Side chains at the interface between a nanobody and EspR

The target was the nucleoid-associated protein EspR.

Target sequence: MSTTFAARLNRLFDTVYPPGRGPHTSAEVIAALKAEGITMSAPYLSQLRSGNRTNPSGATMAALANFFRIKAAYFTDDEYYEKLDKELQWLCTMRDDGVRRIAQRAHGLPSAAQQKVLDRIDELRRAEGIDA

Starting nanobody, numbered sequentially along the chain: QVQLVESGGGLVQPRGSLRLSCAASGFTVDSNPISWYRQAPGKEREMVSTIFPLLGLTNYSDSVKGRFTISRDNAKNTVYLHMNSLKPEDTAVYYCNAPSVKGNPWGQGTQVTVSS

Computed backbone of the complex, before any changes:
Amino acid sequence: MSTTFAARLNRLFDTVYPPGRGPHTSAEVIAALKAEGITMSAPYLSQLRSGNRTNPSGATMAALANFFRIKAAYFTDDEYYEKLDKELQWLCTMRDDGVRRIAQRAHGLPSAAQQKVLDRIDELRRAEGIDA
Amino acid sequence: QVQLVESGGGLVQPRGSLRLSCAASGFTVDSNPISWYRQAPGKEREMVSTIFPLLGLTNYSDSVKGRFTISRDNAKNTVYLHMNSLKPEDTAVYYCNAPSVKGNPWGQGTQVTVSS
């Protein structure tokens, strides 16, 4: 059973984004495409992501693929999809490595000491502009 | 049959440079991620850098960001770690690993020593 276009597209939104931030929004994708001279309406992208539109054009697939810096074959070729999905799985694993280490080192600390760690994390997140 | 072989380690002065090689056999680097790890005596093995060939992304630990560059040569089926501005704390055995390849293969490692 092949995955749907919507499922493949949402997988990219969920997993492919710059370090230090969360997933791209649909608005970001639309703005980035517009900056390159490609018009895509918010309702249309919403329909693609919900699965209400199932047959996007090749140009639409290429535009979305280019935003995420992947080949359009990801959407159309099941063998290529499976290879790229393995990379996405590992990307997610690597993204969590530092967090996993922090959690391991916090194990066994008294609650008051754990709160000090959380306070420091909040300070660093504010300094980096992550929790605006 | 699946194998990773590291090379290029050695003794280098602080602020020096080295290029490590990770030669792969039994799978291709053009479609499989390769990670560099390092382990100093008495310390945990830690991730240094990963290259994601299909996504076209590279990842670096904070300790090496801006100083190390990971790259690949598909024709030689080899991944490189270009290490610049080396510091004594970079002293370790460096390993490459292919986590998405069956068996999760590791190389035997190459020693990098940064000393005065």

Every structure here was predicted, and every effect on binding was computed from those structures rather than measured.

The first variant carried the nanobody replacements L54→R in CDR2 and S100→T in CDR3. L54 lay against the target's Y80, K83, L84 and E87, with a backbone hydrogen bond to E87, while S100 grazed K86 and W90. Predicted affinity decreased, and the starting design remained the parent sequence. The variant had no reliable placement on EspR. Arginine may have been a poor match for a partly hydrophobic patch containing a lysine, though threonine could also have contributed.

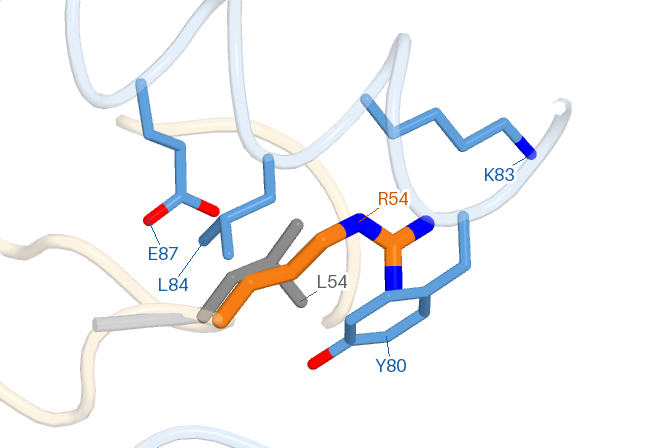
L54→R beside EspR's Y80, K83, L84 and E87, with the old side chain gray, the new one orange and target residues blue. These views use one predicted model apiece and draw its polar contacts as dashes; only those that persist from model to model count as bonds in the text.

Next came T50→S and L57→K, both in CDR2. T50 rested on the target's M94, and L57 had no consistent partner. Computed binding went up, and this became the parent sequence. Serine kept the M94 contact, while lysine just brushed EspR's V16. Exchanging a little-used leucine for a polar residue may have suited the rim of the interface, but the contacts did not explain the gain.

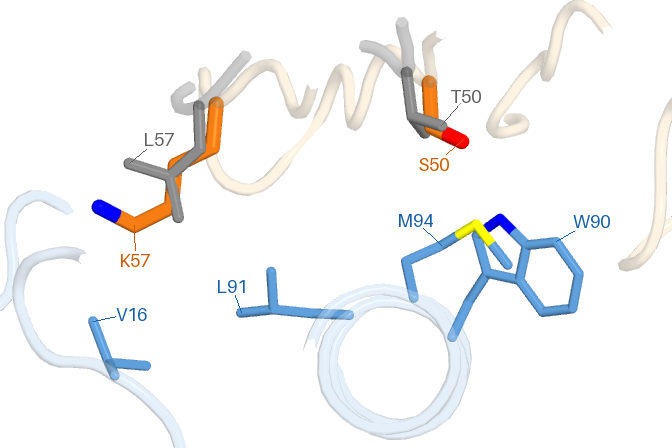
T50→S and L57→K with the target's V16, W90, L91 and M94.

P53→S and P99→I replaced a CDR2 proline that touched the target's E87 and a CDR3 proline that touched W90. The pair was predicted to destabilize the complex severely. No dependable binding geometry emerged. Proline restricts the backbone, so losing both may have loosened the loops that met EspR's helix.

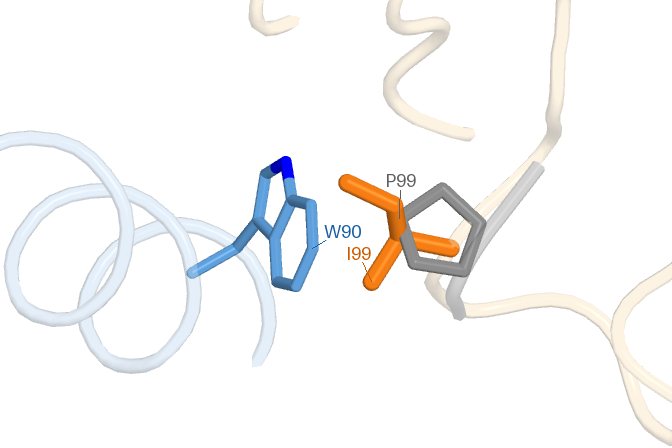
P99→I beside the target's W90, with the variant laid onto the parent's pose.

Another variant combined P53→Y with N59→G in CDR2. The proline sat against EspR's E87 and the asparagine against M94. Predicted affinity decreased. Y53 made a backbone hydrogen bond to E87, but G59 scarcely reached M94, and the nanobody's F52 lost that methionine too. Thinner coverage of M94, or a less constrained loop, may have outweighed the new bond.

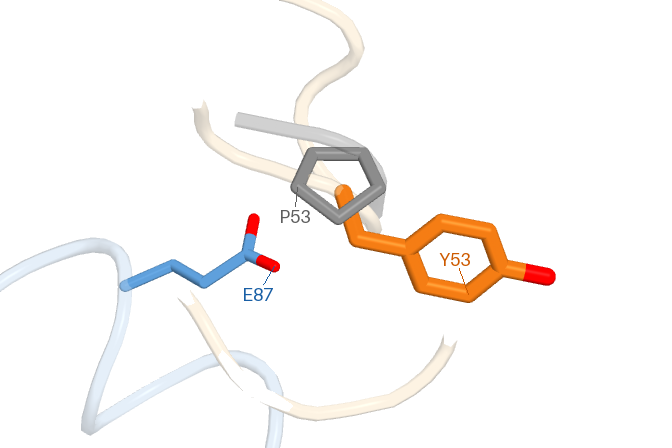
P53→Y next to the target's E87.

S35→E, in CDR1, was paired with N59→T. The serine had only skimmed the target's W90, while the asparagine leaned on M94. Computed binding went down. E35 hydrogen-bonded to W90 and pressed against both W90 and M94, yet the nanobody's S50, F52 and T59 all lacked steady contact with M94. A carboxylate was probably a poor substitute for neutral side chains around that methionine.

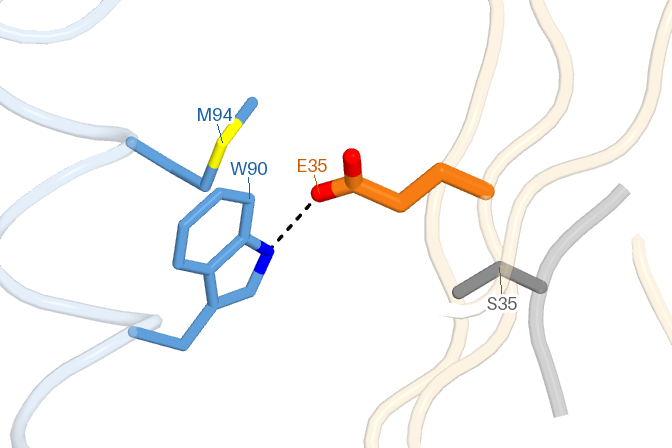
S35→E with the target's W90 and M94.

The replacements F52→H, L55→S and P99→G came together. In CDR2, F52 spanned EspR's E87, W90, L91 and M94, and L55 met L84, E87 and L88, its backbone hydrogen-bonded to E87. P99 lay on W90. This combination was predicted to diminish binding greatly, and its position on the target was uncertain. Each replacement removed nonpolar surface facing the helix, a plausible shared cause.

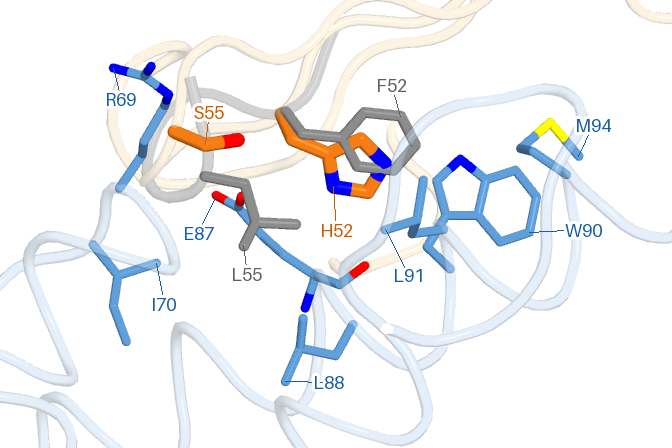
L55→S and F52→H laid onto the parent's pose, near target residues including E87, L88, W90, L91 and M94.

With S31→D and F52→R, the variant changed a CDR1 serine in faint contact with the target's E87 and the phenylalanine covering E87, W90, L91 and M94. Predicted affinity decreased sharply. The nanobody found no convincing orientation. Arginine would bring charge to a largely hydrophobic patch, and aspartate might repel E87, but the two effects could not be separated.

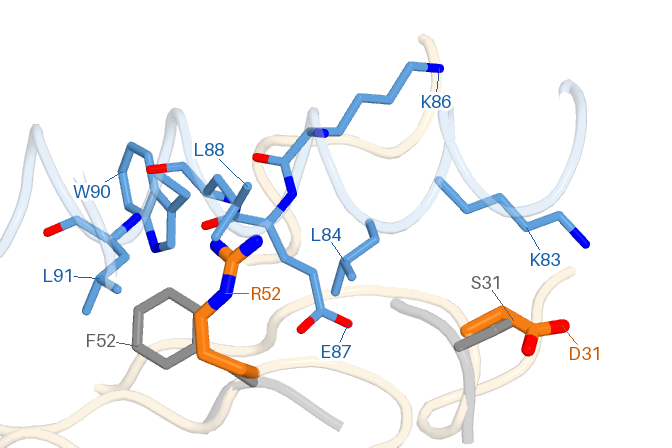
F52→R and S31→D laid onto the parent's pose, near target residues including K83, E87, W90 and L91.

L55→I and N59→I put isoleucine at two CDR2 positions. L55 had contacted EspR's L84, E87 and L88, and N59 had contacted M94. The pair was predicted to stabilize the complex and was carried into the parent sequence. I55 retained the backbone bond to E87 and nestled among L84, L88 and L91. I59 took over at M94, although the nanobody's S50 and framework M47 drew back from it. Matching aliphatic side chains to leucines and a methionine probably helped.

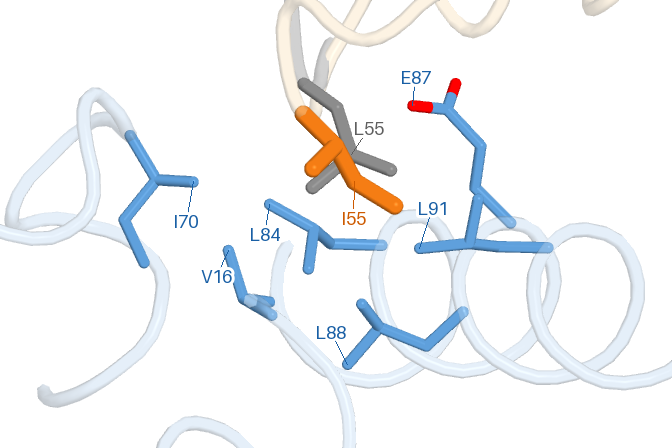
L55→I among the target's V16, I70, L84, E87, L88 and L91.

Histidines entered through L54→H and I55→H. L54 had covered the target's Y80, K83, L84 and E87, and I55 its L84, L88 and L91, with both backbones bonded to E87. Computed binding went down steeply, leaving no trustworthy model of the interface. Flat, polar rings probably could not stand in for aliphatic side chains on this leucine-rich surface.

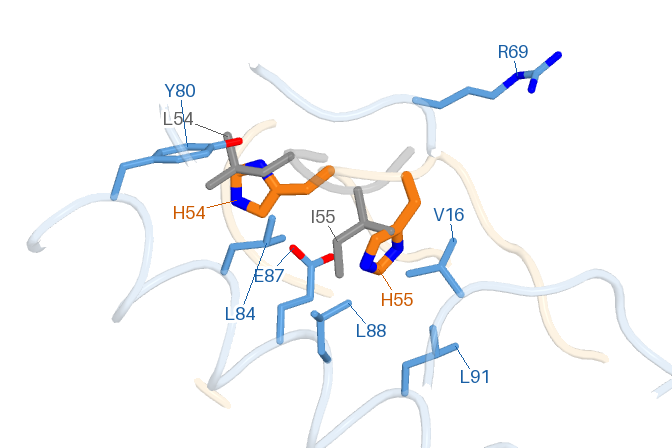
I55→H and L54→H near target residues including Y80, L84, E87, L88 and L91.

The following variant held S50→W and L54→Q. S50 was by then only glancing off EspR's M94, while L54 still reached Y80, K83, L84 and E87. The result was a large decrease in predicted affinity. W50 met W90 and M94, and the nanobody's S100 also reached W90. Q54 kept L84 and E87, including the backbone bond, but lost Y80 and K83, and I55 slipped off L91. Added bulk at one end of the interface apparently did not compensate for poorer packing at the other.

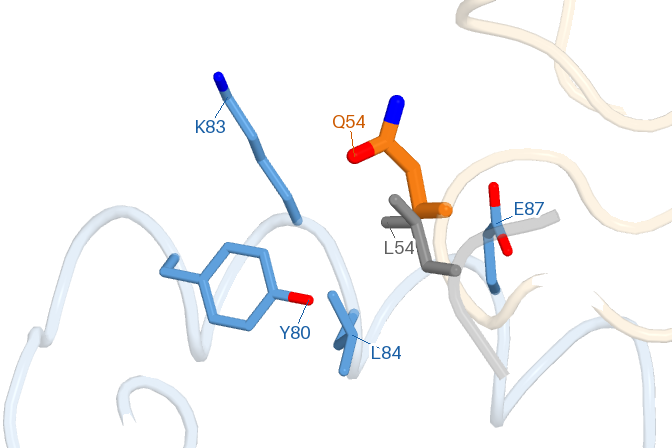
L54→Q with the target's Y80, K83, L84 and E87.

P33→T in CDR1 joined F52→H and L54→Q. All the original residues touched the target's E87, with F52 extending to W90, L91 and M94, and L54 to Y80, K83 and L84. The set was predicted to destabilize the complex strongly. No clear docking arrangement appeared. Making the residues around E87 more polar probably sacrificed hydrophobic packing along the helix.

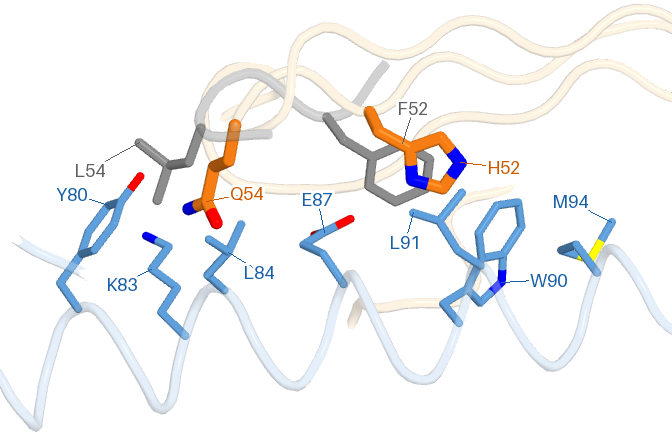
L54→Q and F52→H near target residues including Y80, L84, E87, W90 and M94.

F52→Y was tried with S100→M. The phenylalanine lay across EspR's E87, W90, L91 and M94, and the serine now rested against K86. Computed binding went down. Y52 held W90 and L91 but gave up E87 and M94. M100 reached K86, E87 and W90, the nanobody's N32 hydrogen-bonded to K83, and its I59 gained L91. Those additions were evidently not enough, perhaps because the hydroxyl shifted the ring from its seat.

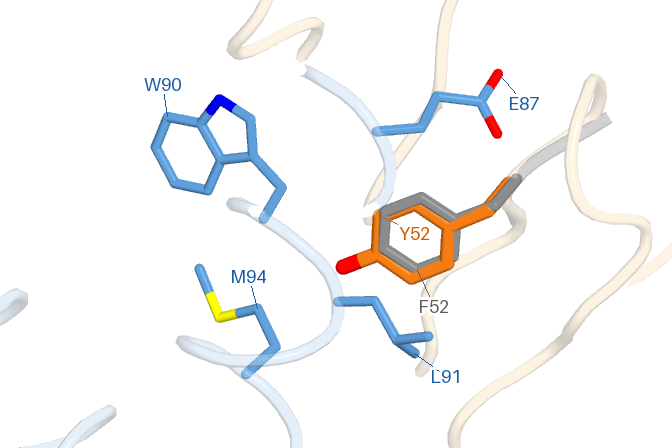
F52→Y with the target's E87, W90, L91 and M94.

S31→K and P33→K introduced lysines into CDR1, where S31 lightly touched the target's K83 and E87 and P33 sat on E87. They were predicted to diminish binding substantially. Neither lysine paired with the glutamate: K31 only grazed K83, and K33 lay against W90. The nanobody's F52 also lost M94. Positive charge near the target's lysines, or the loss of proline's compact shape, may have been responsible.

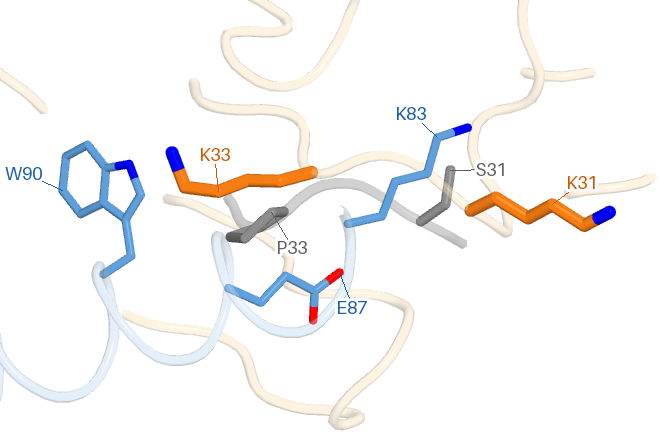
P33→K and S31→K near the target's K83, E87 and W90.

A further variant combined S31→R, S50→D and L54→I. S31 had marginal contact with EspR's K83 and E87, as did S50 with M94, and L54 covered Y80, K83, L84 and E87. Predicted affinity decreased. I54 preserved leucine's contacts, and D50 formed a salt bridge with the target's R100. The nanobody's Y37 hydrogen-bonded to that arginine, its E44 paired with R101, and its P99 reached M94. However, R31 approached the like-charged K83, P33 left E87, and I55 left L88 and L91. Repulsion and lost packing probably outweighed the new polar links.

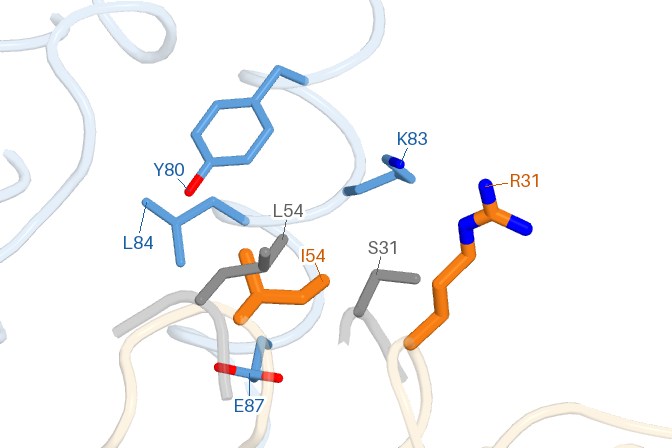
L54→I and S31→R with the target's Y80, K83, L84 and E87.

P53→K and I55→K replaced the proline against the target's E87 and the isoleucine among L84, L88 and L91. Computed binding went down markedly, and the nanobody's placement became unreliable. Although E87 offered an opposite charge, a lysine among leucines would be costly to bury, and the loop had also lost its proline.

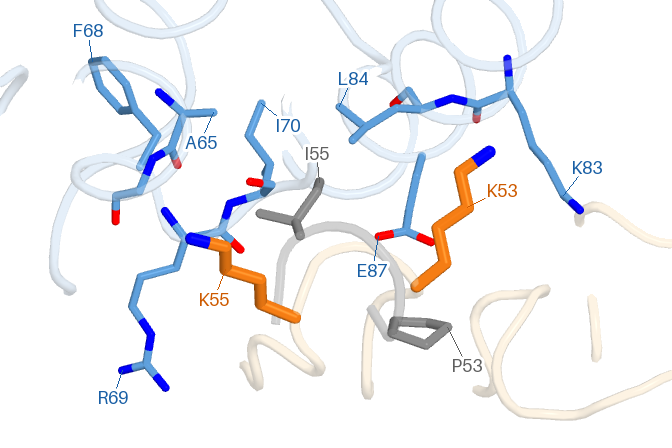
I55→K and P53→K laid onto the parent's pose, near target residues including R69, I70, L84 and E87.

I55→L, I59→H and S100→V were made together. I55 had contacted EspR's L84, L88 and L91, I59 its M94, and S100 its K86. The combination was predicted to boost binding and became the parent sequence. L55 returned to L84, E87 and L88 with the backbone bond intact, H59 held M94, and V100 touched both K86 and W90. The nanobody's M47 engaged W90 and M94, and S50 regained M94. Fuller enclosure of the tryptophan and methionine was a likely reason, though no single replacement could be credited.

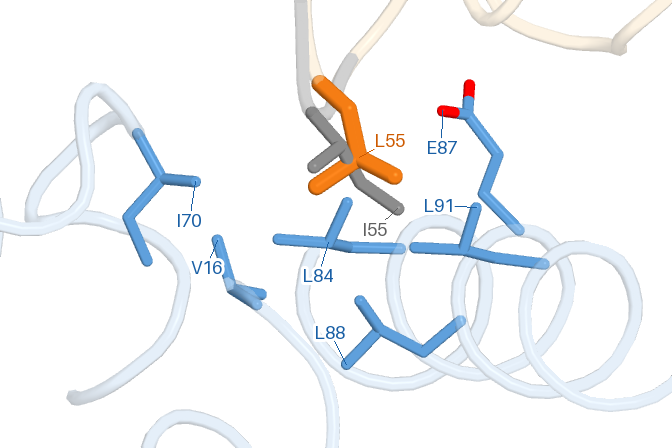
I55→L among the target's V16, I70, L84, E87, L88 and L91.

F52→I and L55→A altered the ring spanning the target's E87, W90, L91 and M94 and the leucine against L84, E87 and L88. Predicted affinity decreased greatly. The modelled complex had no well-defined arrangement. Both new residues were hydrophobic but smaller, suggesting that size and shape mattered as well as nonpolar character.

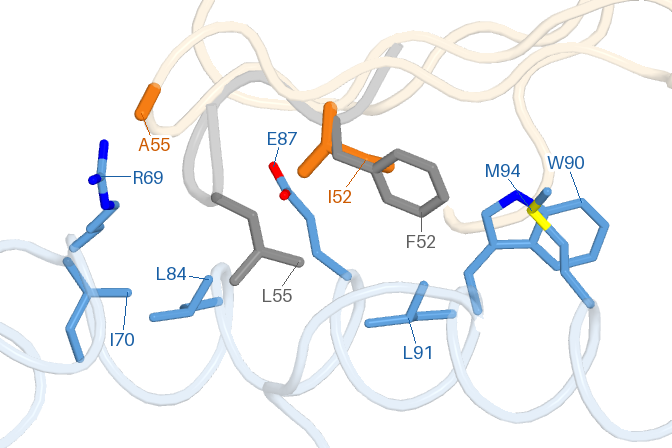
L55→A and F52→I laid onto the parent's pose, near target residues including L84, E87, W90, L91 and M94.

F52→M came with V100→P. The phenylalanine covered EspR's E87, W90, L91 and M94, and the valine met K86 and W90. These replacements were predicted to destabilize the complex considerably. M52 reached the same partners as phenylalanine, and the nanobody's S50 gained a hydrogen bond to W90, but P100 kept only K86 and M47 lost W90. Reduced packing around the tryptophan, or a flexible chain in place of a rigid ring, may explain the loss.

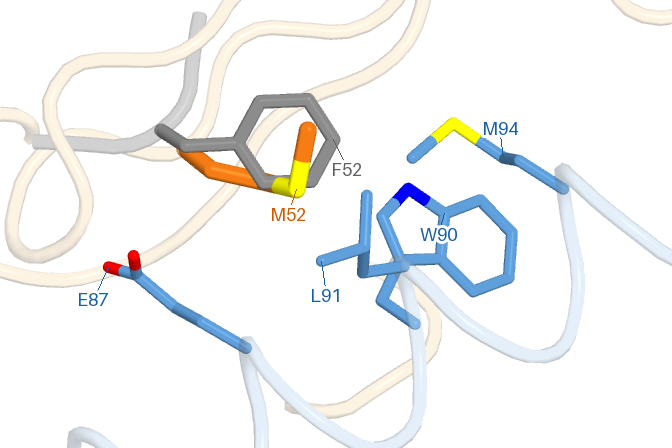
F52→M with the target's E87, W90, L91 and M94.

The best design overall was therefore the parent sequence created by I55→L, I59→H and S100→V. It differed from the start by T50→S, L57→K, N59→H and S100→V, and its predicted affinity was much higher, with a confidently modelled interface.

Final sequence: QVQLVESGGGLVQPRGSLRLSCAASGFTVDSNPISWYRQAPGKEREMVSSIFPLLGKTHYSDSVKGRFTISRDNAKNTVYLHMNSLKPEDTAVYYCNAPVVKGNPWGQGTQVTVSS

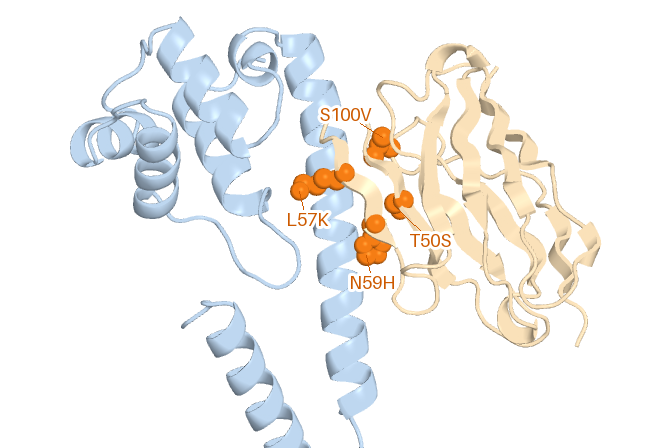
The final complex, with EspR pale blue, the nanobody pale orange and side chains differing from the start as orange spheres.

The predictions favored a nanobody that covered EspR's helical face from Y80 to M94 with closely fitting, mostly nonpolar side chains. CDR2 carried the interface, with phenylalanine at 52 across W90, L91 and M94, leucine at 54 against Y80 and L84, and leucine or isoleucine at 55 against L84 and L88. The target's E87 was served by backbone hydrogen bonds from 54 and 55. The favored designs kept prolines at 33, 53 and 99, and the best surrounded W90 and M94 with M47, a small S50, H59 and V100.

The predictions argued against polar, charged or undersized residues at 52, 54 and 55, positive charge near the target's K83, and hydrogen bonds or salt bridges gained at the expense of packing. Because replacements always came in groups, these preferences remained inferences from the combinations tried.